Substitutions in an antibody Fv against a fibronectin type-III domain

The starting design was an antibody Fv lying across strands and loops of a fibronectin type-III domain-containing protein from Bacilli. Every structure and binding outcome here came from computation rather than experiment.

Target sequence: MLKLHPNAPQKPAIPTNLTGTTTVTQANLTWDDAAGATNYSIYRDGEKVGDSAIASYKDTNLTADTEYSYQVTATNESGESDKSTELKLKTSAGSGK

Starting design: VH: QVQLQQSGAELARPGASVKLSCKASGYDFTFHLMQWLKQRPGQGLEWIGAIYPFAGKKKFTQKFKDKATLTADKSSTTAYMQLSSLASEDSAVYYCARDEGTTLDLAYWGQGTTLTVSS VL: QAVVTQESALTTSPGETVTLTCRSSTGAVTTSNFANWVQEKPDHLFTGLIGGTSNRFPGVPARFSGSLIGDKAALIITGAQTEDEAIYFCALLLSSSNVFGGGTKLTVL

Computed backbone of the complex, before any changes:
Amino acid sequence: MLKLHPNAPQKPAIPTNLTGTTTVTQANLTWDDAAGATNYSIYRDGEKVGDSAIASYKDTNLTADTEYSYQVTATNESGESDKSTELKLKTSAGSGK
Amino acid sequence: QVQLQQSGAELARPGASVKLSCKASGYDFTFHLMQWLKQRPGQGLEWIGAIYPFAGKKKFTQKFKDKATLTADKSSTTAYMQLSSLASEDSAVYYCARDEGTTLDLAYWGQGTTLTVSS
Amino acid sequence: QAVVTQESALTTSPGETVTLTCRSSTGAVTTSNFANWVQEKPDHLFTGLIGGTSNRFPGVPARFSGSLIGDKAALIITGAQTEDEAIYFCALLLSSSNVFGGGTKLTVL
Repeated sequence: MLKLHPNAPQKPAIPTNLTGTTTVTQANLTWDDAAGATNYSIYRDGEKVGDSAIASYKDTNLTADTEYSYQVTATNESGESDKSTELKLKTSAGSGK
Repeated sequence: QVQLQQSGAELARPGASVKLSCKASGYDFTFHLMQWLKQRPGQGLEWIGAIYPFAGKKKFTQKFKDKATLTADKSSTTAYMQLSSLASEDSAVYYCARDEGTTLDLAYWGQGTTLTVSS
Repeated sequence: QAVVTQESALTTSPGETVTLTCRSSTGAVTTSNFANWVQEKPDHLFTGLIGGTSNRFPGVPARFSGSLIGDKAALIITGAQTEDEAIYFCALLLSSSNVFGGGTKLTVL
């Protein structure tokens, strides 16, 4: 009897090409789809701030004129990938005072 | 007041295509996920897929990957779903729904578009 | 294929607390399934109630709450009202899509 080796479930690939833009209080992120991903987790300054089922995320309630570091992971039933490379973004200065 | 206004009822023949629309107002269309759902009479709801207008990223339930095409026009704040190769099982009410705080939130719903596929 | 299971029907009375449940065939429901609760009234009037397991959407009455109870997601209506008579769907994020239960018909008598 021919026996196929079952493919072990694997964590997704690490997300790549994380990019983004900012406003005064928001950051809008996009990245490339990661193979095997069912969901994504978004980290800001090392802390998880949200999830997304697609390769994009809007972060809100940020402080004006402030630098933030973002990383993204991909997740599936087998676990969470390592974090992507960091993307540093700086929000715009507040409305002209 | 988030509003999602869907296009009117459609009557189609088997094998045709139809393009349904969902006109959004009262929020920033670019940065909210738009989802599409199917309800057949006496059946529950099925999740078709979603589009994030900011970058056009999409996700589909596997069953619908070759059936549905999702697009979003940021200038008209309108999401579209095209259904191809129509068959009788595509007869249903189709909804658009917008997220809220968490991805895939089903917070705000359109009024539905009835599609009838008849031979 | 993942199946989400809900009670097919429940009956309650005005003022009573009623709990609707949502089970996954793939295992215990956790916060990573981002449970959603949606109300359907005649004719095809859909309103979102709860997302992310427990987050009530703006404008939803405080008598609606969401939680995990044991291995299931739950919608709790504390002090049911006659206008709460409706069909309630849950959806769980499973394998990259929202998977809906069959809906619970709630009757308020």

Binder residues carry H: or L: for the heavy or light chain, and target residues have no prefix. Numbering runs sequentially along each chain.

H:Phe31 rested against Asn28 and Lys58, and H:Phe54 against Asn28 and Thr30. H:Leu33, H:Tyr52 and H:Lys59 gathered around Ile54, while H:Lys57 and H:Lys59 hydrogen-bonded to the backbones of Trp31 and Ala53, respectively. CDR-H3 covered Ser52 and Ala53, and the light chain met Thr38, Asn39 and Asp51. Each trial began from the best design so far, called the baseline.

Trial 1 combined H:Phe31 to Pro with H:Leu33 to Phe. In short, predicted binding was worse. Proline only grazed Thr21, Asn28 and Lys58, although H:Phe33 still reached Ile54. The pose shifted and H:Tyr52 left Ser56. Either substitution could have been responsible, and neither was kept.

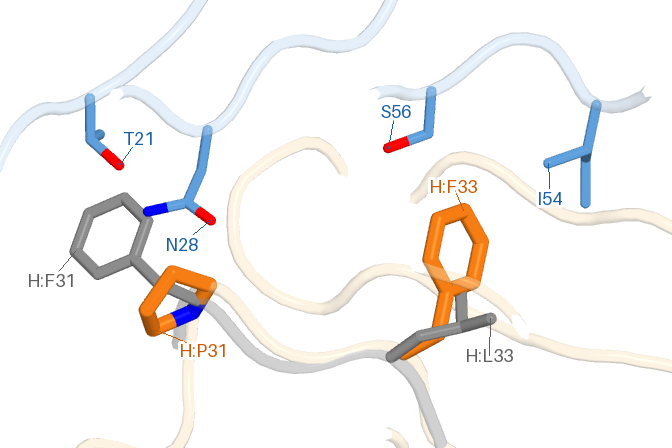
H:Phe31 to Pro and H:Leu33 to Phe near Asn28 and Ile54, with the old binder laid onto the new pose, old side chains gray, new ones orange and target residues blue. Each close-up shows one of several predicted models, with close polar atoms joined by dashes; some don't hold up in repeat predictions, and the text doesn't count them.

In trial 2, the variant with H:Phe31 to Ile and L:Leu93 to Phe showed reduced binding in the model. Isoleucine held Lys58 but lost Asn28, perhaps lacking the ring's reach. L:Phe93 gave up packing on Asn39 and merely brushed Thr38. The baseline stayed.

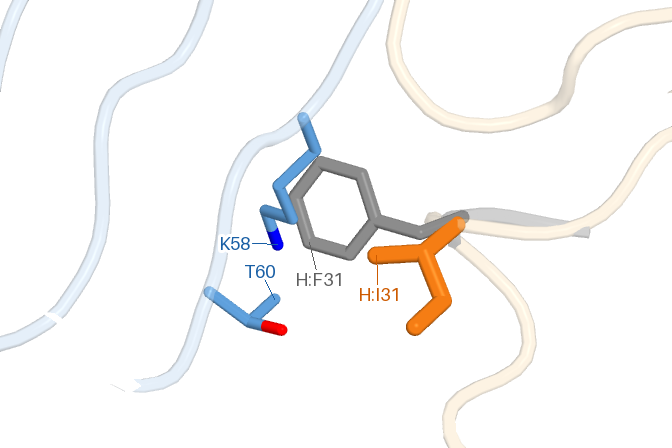
H:Phe31 to Ile near Lys58 and Thr60, with the old binder laid onto the new pose.

As a result of H:Tyr52 to Asn and L:Ser96 to Asp in trial 3, much predicted affinity was lost. The tyrosine had covered Ile54 and Ser56, and the serine had touched Thr38. The variant could not be placed reliably, so lost aromatic packing was only a possible explanation.

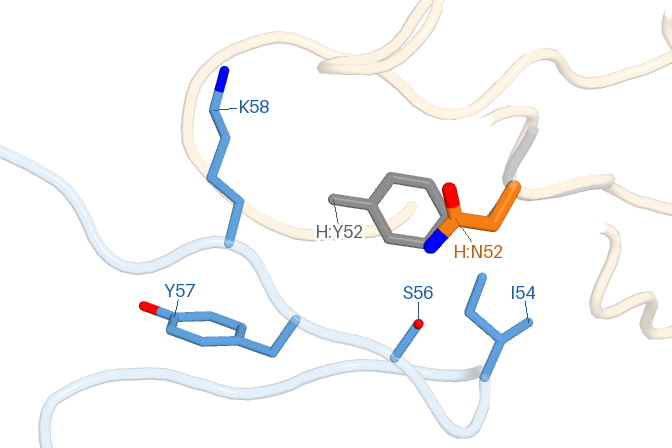
H:Tyr52 to Asn near Ile54 and Ser56, with the variant laid onto the earlier pose.

In trial 4, L:Leu93 to Thr with L:Asn98 to Leu strengthened the predicted association relative to the baseline. The local contacts did not explain this: threonine only skimmed Thr38, and L:98 had no steady target contact before or after. Elsewhere, H:Thr102 gained hydrogen bonds to Ser52 and, backbone to backbone, Ala53, while H:Thr103 left Ser52. L:Ser96 also bonded to the Ala37 backbone. The benefit was probably indirect, and both substitutions entered the baseline.

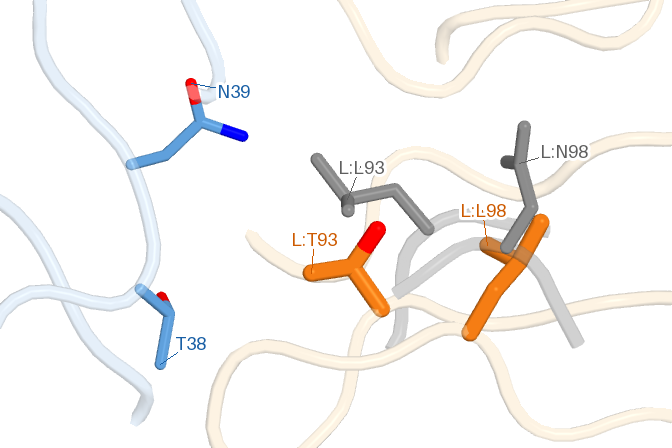
L:Leu93 to Thr and L:Asn98 to Leu, shown with Thr38 and Asn39.

Trial 5 changed H:Phe54 to Thr, and the short version was far worse predicted binding. The ring had lain against Asn28, and with threonine no dependable pose emerged. A small polar side chain presumably could not replace that broad surface against the strand.

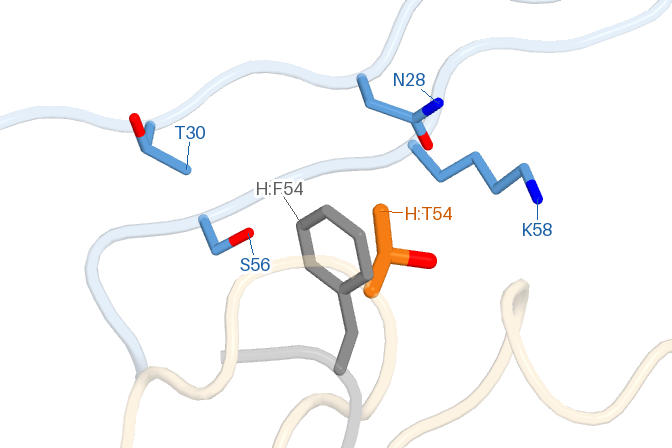
H:Phe54 to Thr near Asn28 and Thr30.

The trial 6 variant, H:Phe31 to Tyr with H:Phe54 to Leu, showed greatly reduced computed binding. Leucine still met Asn28, but tyrosine kept only Lys58. H:Tyr52 came off Ile54, and the hydrogen bonds from H:Lys59 to the Thr38 backbone and from H:Thr102 to Ser52 disappeared. Even this conservative pair disturbed other parts of the interface.

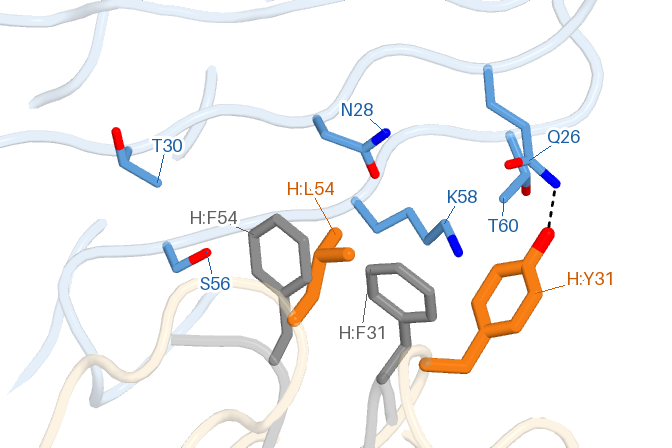
H:Phe31 to Tyr and H:Phe54 to Leu near Asn28 and Lys58.

With H:Lys57 to Arg in trial 7, predicted affinity was neither gained nor lost to any clear degree. Arginine, also a long, positive hydrogen-bond donor, preserved the Trp31 backbone bond and the packing on Ala55. Its added contact with Ile54 brought no evident benefit, and lysine stayed.

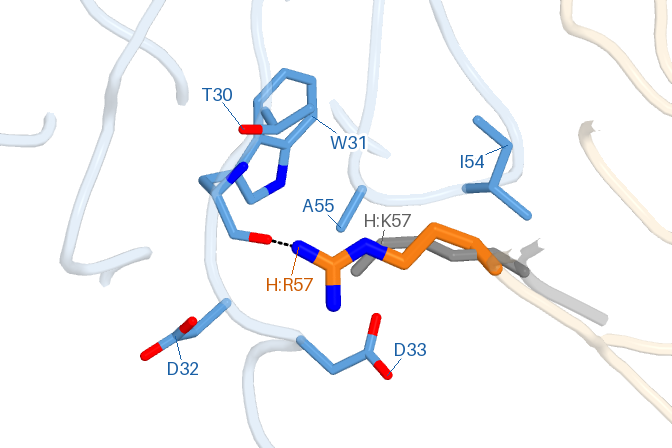
H:Lys57 to Arg near Trp31, Ile54 and Ala55.

In trial 8, L:Phe34 to Asn left the modelled association about level with the baseline. The ring's contacts with Asn39 and Asp51 vanished, and L:Ser96 traded its Ala37 bond for packing on Thr38. This ring seemed dispensable, but the substitution was not adopted.

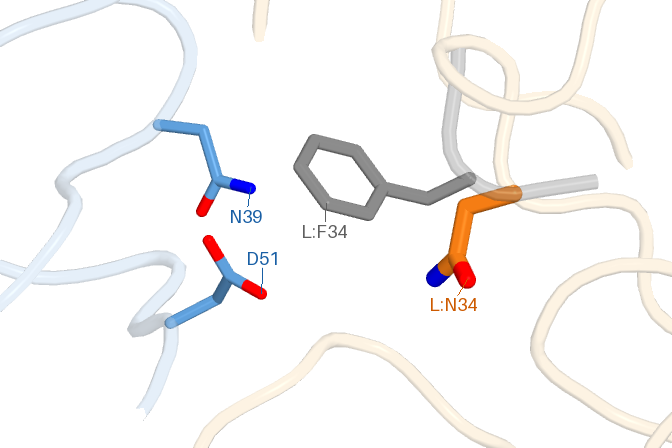
L:Phe34 to Asn, shown with Asn39 and Asp51.

Trial 9 paired H:Phe54 to Gly with L:Phe34 to Leu. In brief, far worse binding was expected. Glycine had no side chain to set against Asn28, and leucine scarcely reached Asn39 and Asp51. The pose moved, and H:Thr102 lost its bonds to Ser52 and Ala53. This fitted trial 5, though the pair did not isolate H:54.

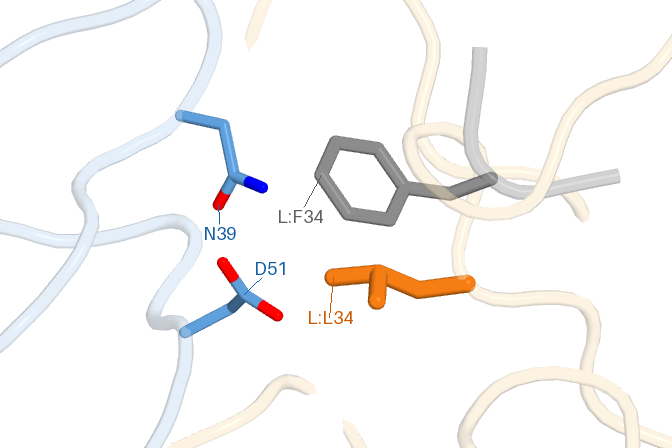
L:Phe34 to Leu near Asn39 and Asp51.

In trial 10, the variant carrying H:Leu104 to Tyr and L:Phe34 to Leu showed sharply reduced predicted binding. H:Leu104 had sat on Ala53, and L:Phe34 on Asn39 and Asp51. The larger tyrosine may have crowded the Ala53 loop, but the pose was too uncertain to tell.

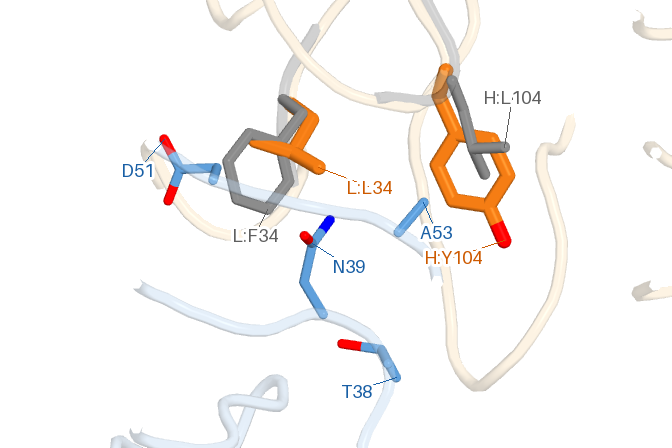
H:Leu104 to Tyr and L:Phe34 to Leu near Asn39, Asp51 and Ala53, with the variant laid onto the earlier pose.

Following H:Phe54 to Leu and L:Ser96 to Glu in trial 11, a great deal of computed affinity was lost. Leucine again held Asn28, but glutamate replaced serine's Ala37 backbone bond with glancing contacts along Gly36, Ala37 and Thr38. The pose shifted, and H:Thr102 lost its Ser52 bond. The missing ring, the long acidic side chain, or both could have contributed.

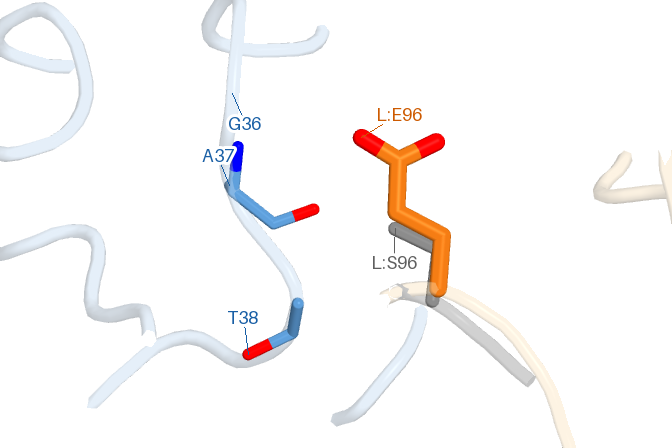
L:Ser96 to Glu near Gly36, Ala37 and Thr38.

In trial 12, H:Asp28 to Asn greatly weakened the predicted association relative to the baseline. Aspartate had only brushed Lys58, and asparagine made no lasting contact. In the shifted pose, H:Phe31 met Thr23, H:His32 met Lys58 and H:Tyr52 bonded to the target's Asn28. However, H:Tyr52 left Ile54, H:Lys57 left Ala55 and H:Lys59 lost its Thr38 bond. Attraction between aspartate and Lys58 may have oriented the binder, since charges act without close packing.

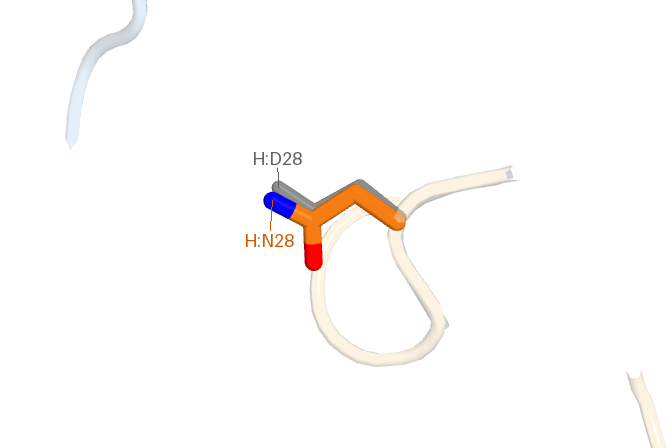
H:Asp28 to Asn, with the old binder laid onto the new pose and no target residue close enough to draw.

Trial 13 combined L:Phe34 to Leu with L:Thr93 to Leu. Put briefly, predicted binding was better. The restored L:Leu93 packed against Thr38, plausibly suiting its methyl group, while L:Leu34 retained only a light touch on Asn39. The L:Ser95 backbone gained a hydrogen bond to Thr38 as L:Ser96 lost its bond to Ala37. Neither substitution could be credited alone, and both joined L:Leu98 in the baseline.

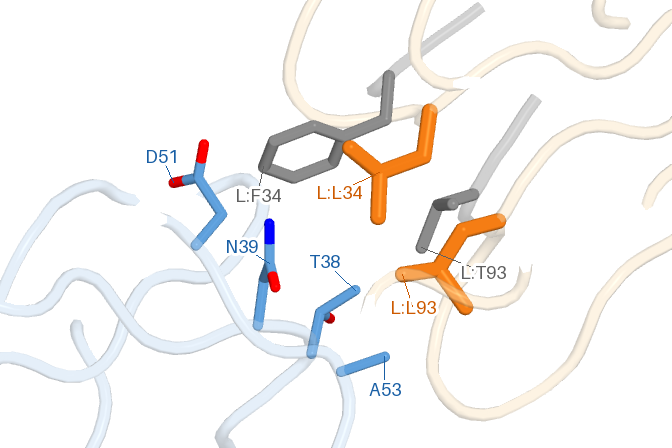
L:Thr93 to Leu and L:Phe34 to Leu near Thr38, Asn39 and Asp51.

The L:Leu93 to Arg variant of trial 14 showed much reduced modelled binding. Arginine exchanged packing on Thr38 for a bond to its backbone, but L:Ser95 lost its own bond there and H:Thr102 came off Ile54. A long, charged side chain apparently disrupted more than it supplied.

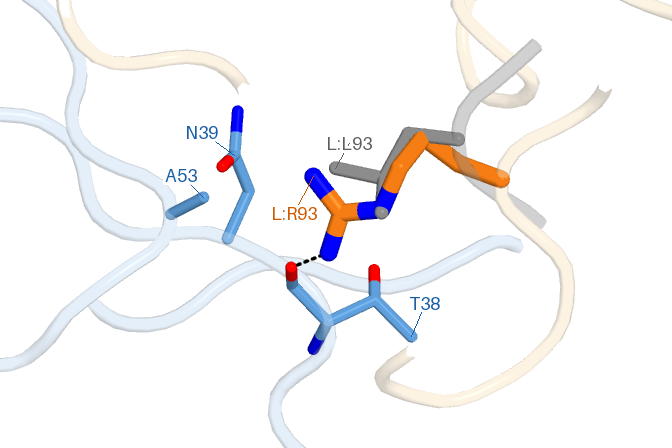
L:Leu93 to Arg near Thr38, Asn39 and Ala53.

As a result of H:Phe31 to Ser in trial 15, predicted affinity fell steeply. Ring packing on Asn28 and Lys58 gave way to hydrogen bonds from the serine's backbone, within a different pose. As trials 1, 2 and 6 also suggested, phenylalanine probably helped seat the binder by spanning both residues.

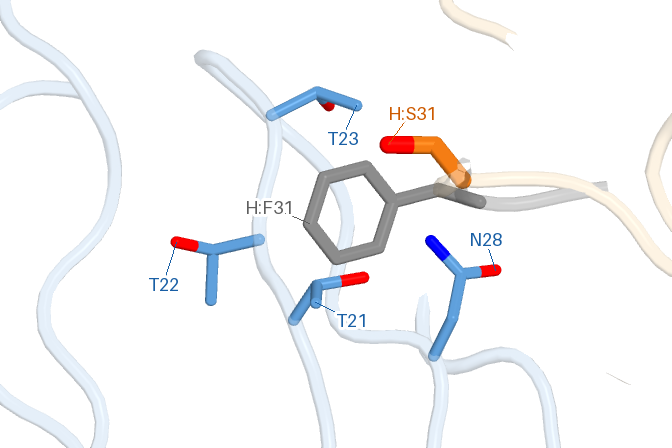
H:Phe31 to Ser near Thr21, Thr23 and Asn28, with the old binder laid onto the new pose.

In trial 16, H:Ala55 to Asn strengthened the computed association relative to the baseline. Alanine had hardly reached Thr30 and Ser56, whereas asparagine hydrogen-bonded to Ser56. Its amide likely supplied the length and polarity to engage that serine. H:Lys59 gained packing on Ala53, while H:Thr102 lost packing on Ser52. The substitution was carried forward.

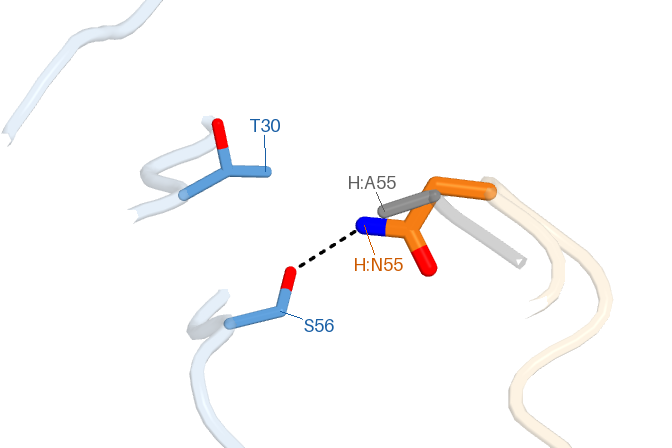
H:Ala55 to Asn near Thr30 and Ser56.

Trial 17 changed H:Lys57 to Ser, which in short meant worse predicted binding. Serine only grazed Ile54, losing the Trp31 bond and Ala55 packing, and H:Lys59 lost its Thr38 bond. Since arginine had been tolerated, length, positive charge or both seemed to matter.

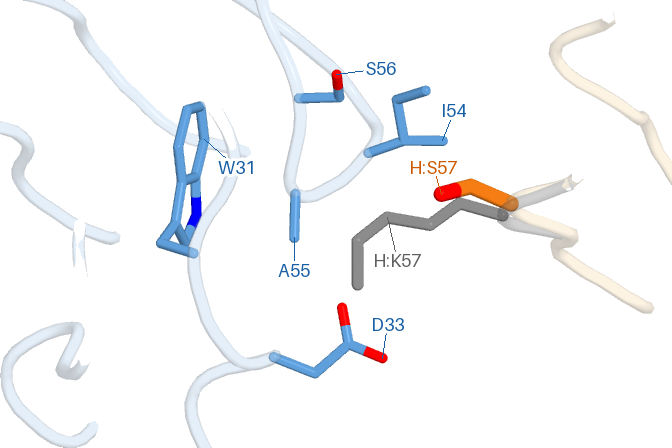
H:Lys57 to Ser near Trp31, Ile54 and Ala55.

The best design overall came from trial 16 and was predicted to bind far better than the start, in a confidently modelled pose. It carried H:Ala55 to Asn, L:Phe34 to Leu and L:Asn98 to Leu.

Final design: VH: QVQLQQSGAELARPGASVKLSCKASGYDFTFHLMQWLKQRPGQGLEWIGAIYPFNGKKKFTQKFKDKATLTADKSSTTAYMQLSSLASEDSAVYYCARDEGTTLDLAYWGQGTTLTVSS VL: QAVVTQESALTTSPGETVTLTCRSSTGAVTTSNLANWVQEKPDHLFTGLIGGTSNRFPGVPARFSGSLIGDKAALIITGAQTEDEAIYFCALLLSSSLVFGGGTKLTVL

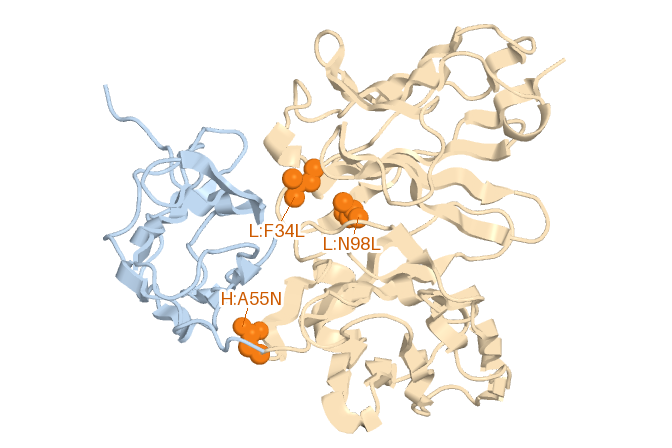
The final complex, with the target pale blue, the binder pale orange and side chains that differ from the start as orange spheres.

Against this target, the predictions favored phenylalanines at H:31 and H:54 over the Asn28 and Lys58 surface, with acidic H:Asp28 nearby. They favored asparagine at H:55 to bond with Ser56, and a long, positive side chain at H:57 to reach the Trp31 backbone. H:Leu33, H:Tyr52 and H:Leu104 supplied nonpolar packing on the loop of Ala53 and Ile54, supported by hydrogen bonds from H:Lys59 and H:Thr102. In the light chain, leucines at L:34, L:93 and L:98 did best as a set, and L:34 needed no ring.

The predictions disfavored small replacements for H:Phe31 or H:Phe54, neutralizing H:Asp28, shortening H:Lys57 and placing arginine at L:93. Acidic residues at L:96, asparagine at H:52 and tyrosine at H:104 also fared poorly, though each was tried only in a pair. New hydrogen bonds appeared to help when the surrounding contacts largely survived.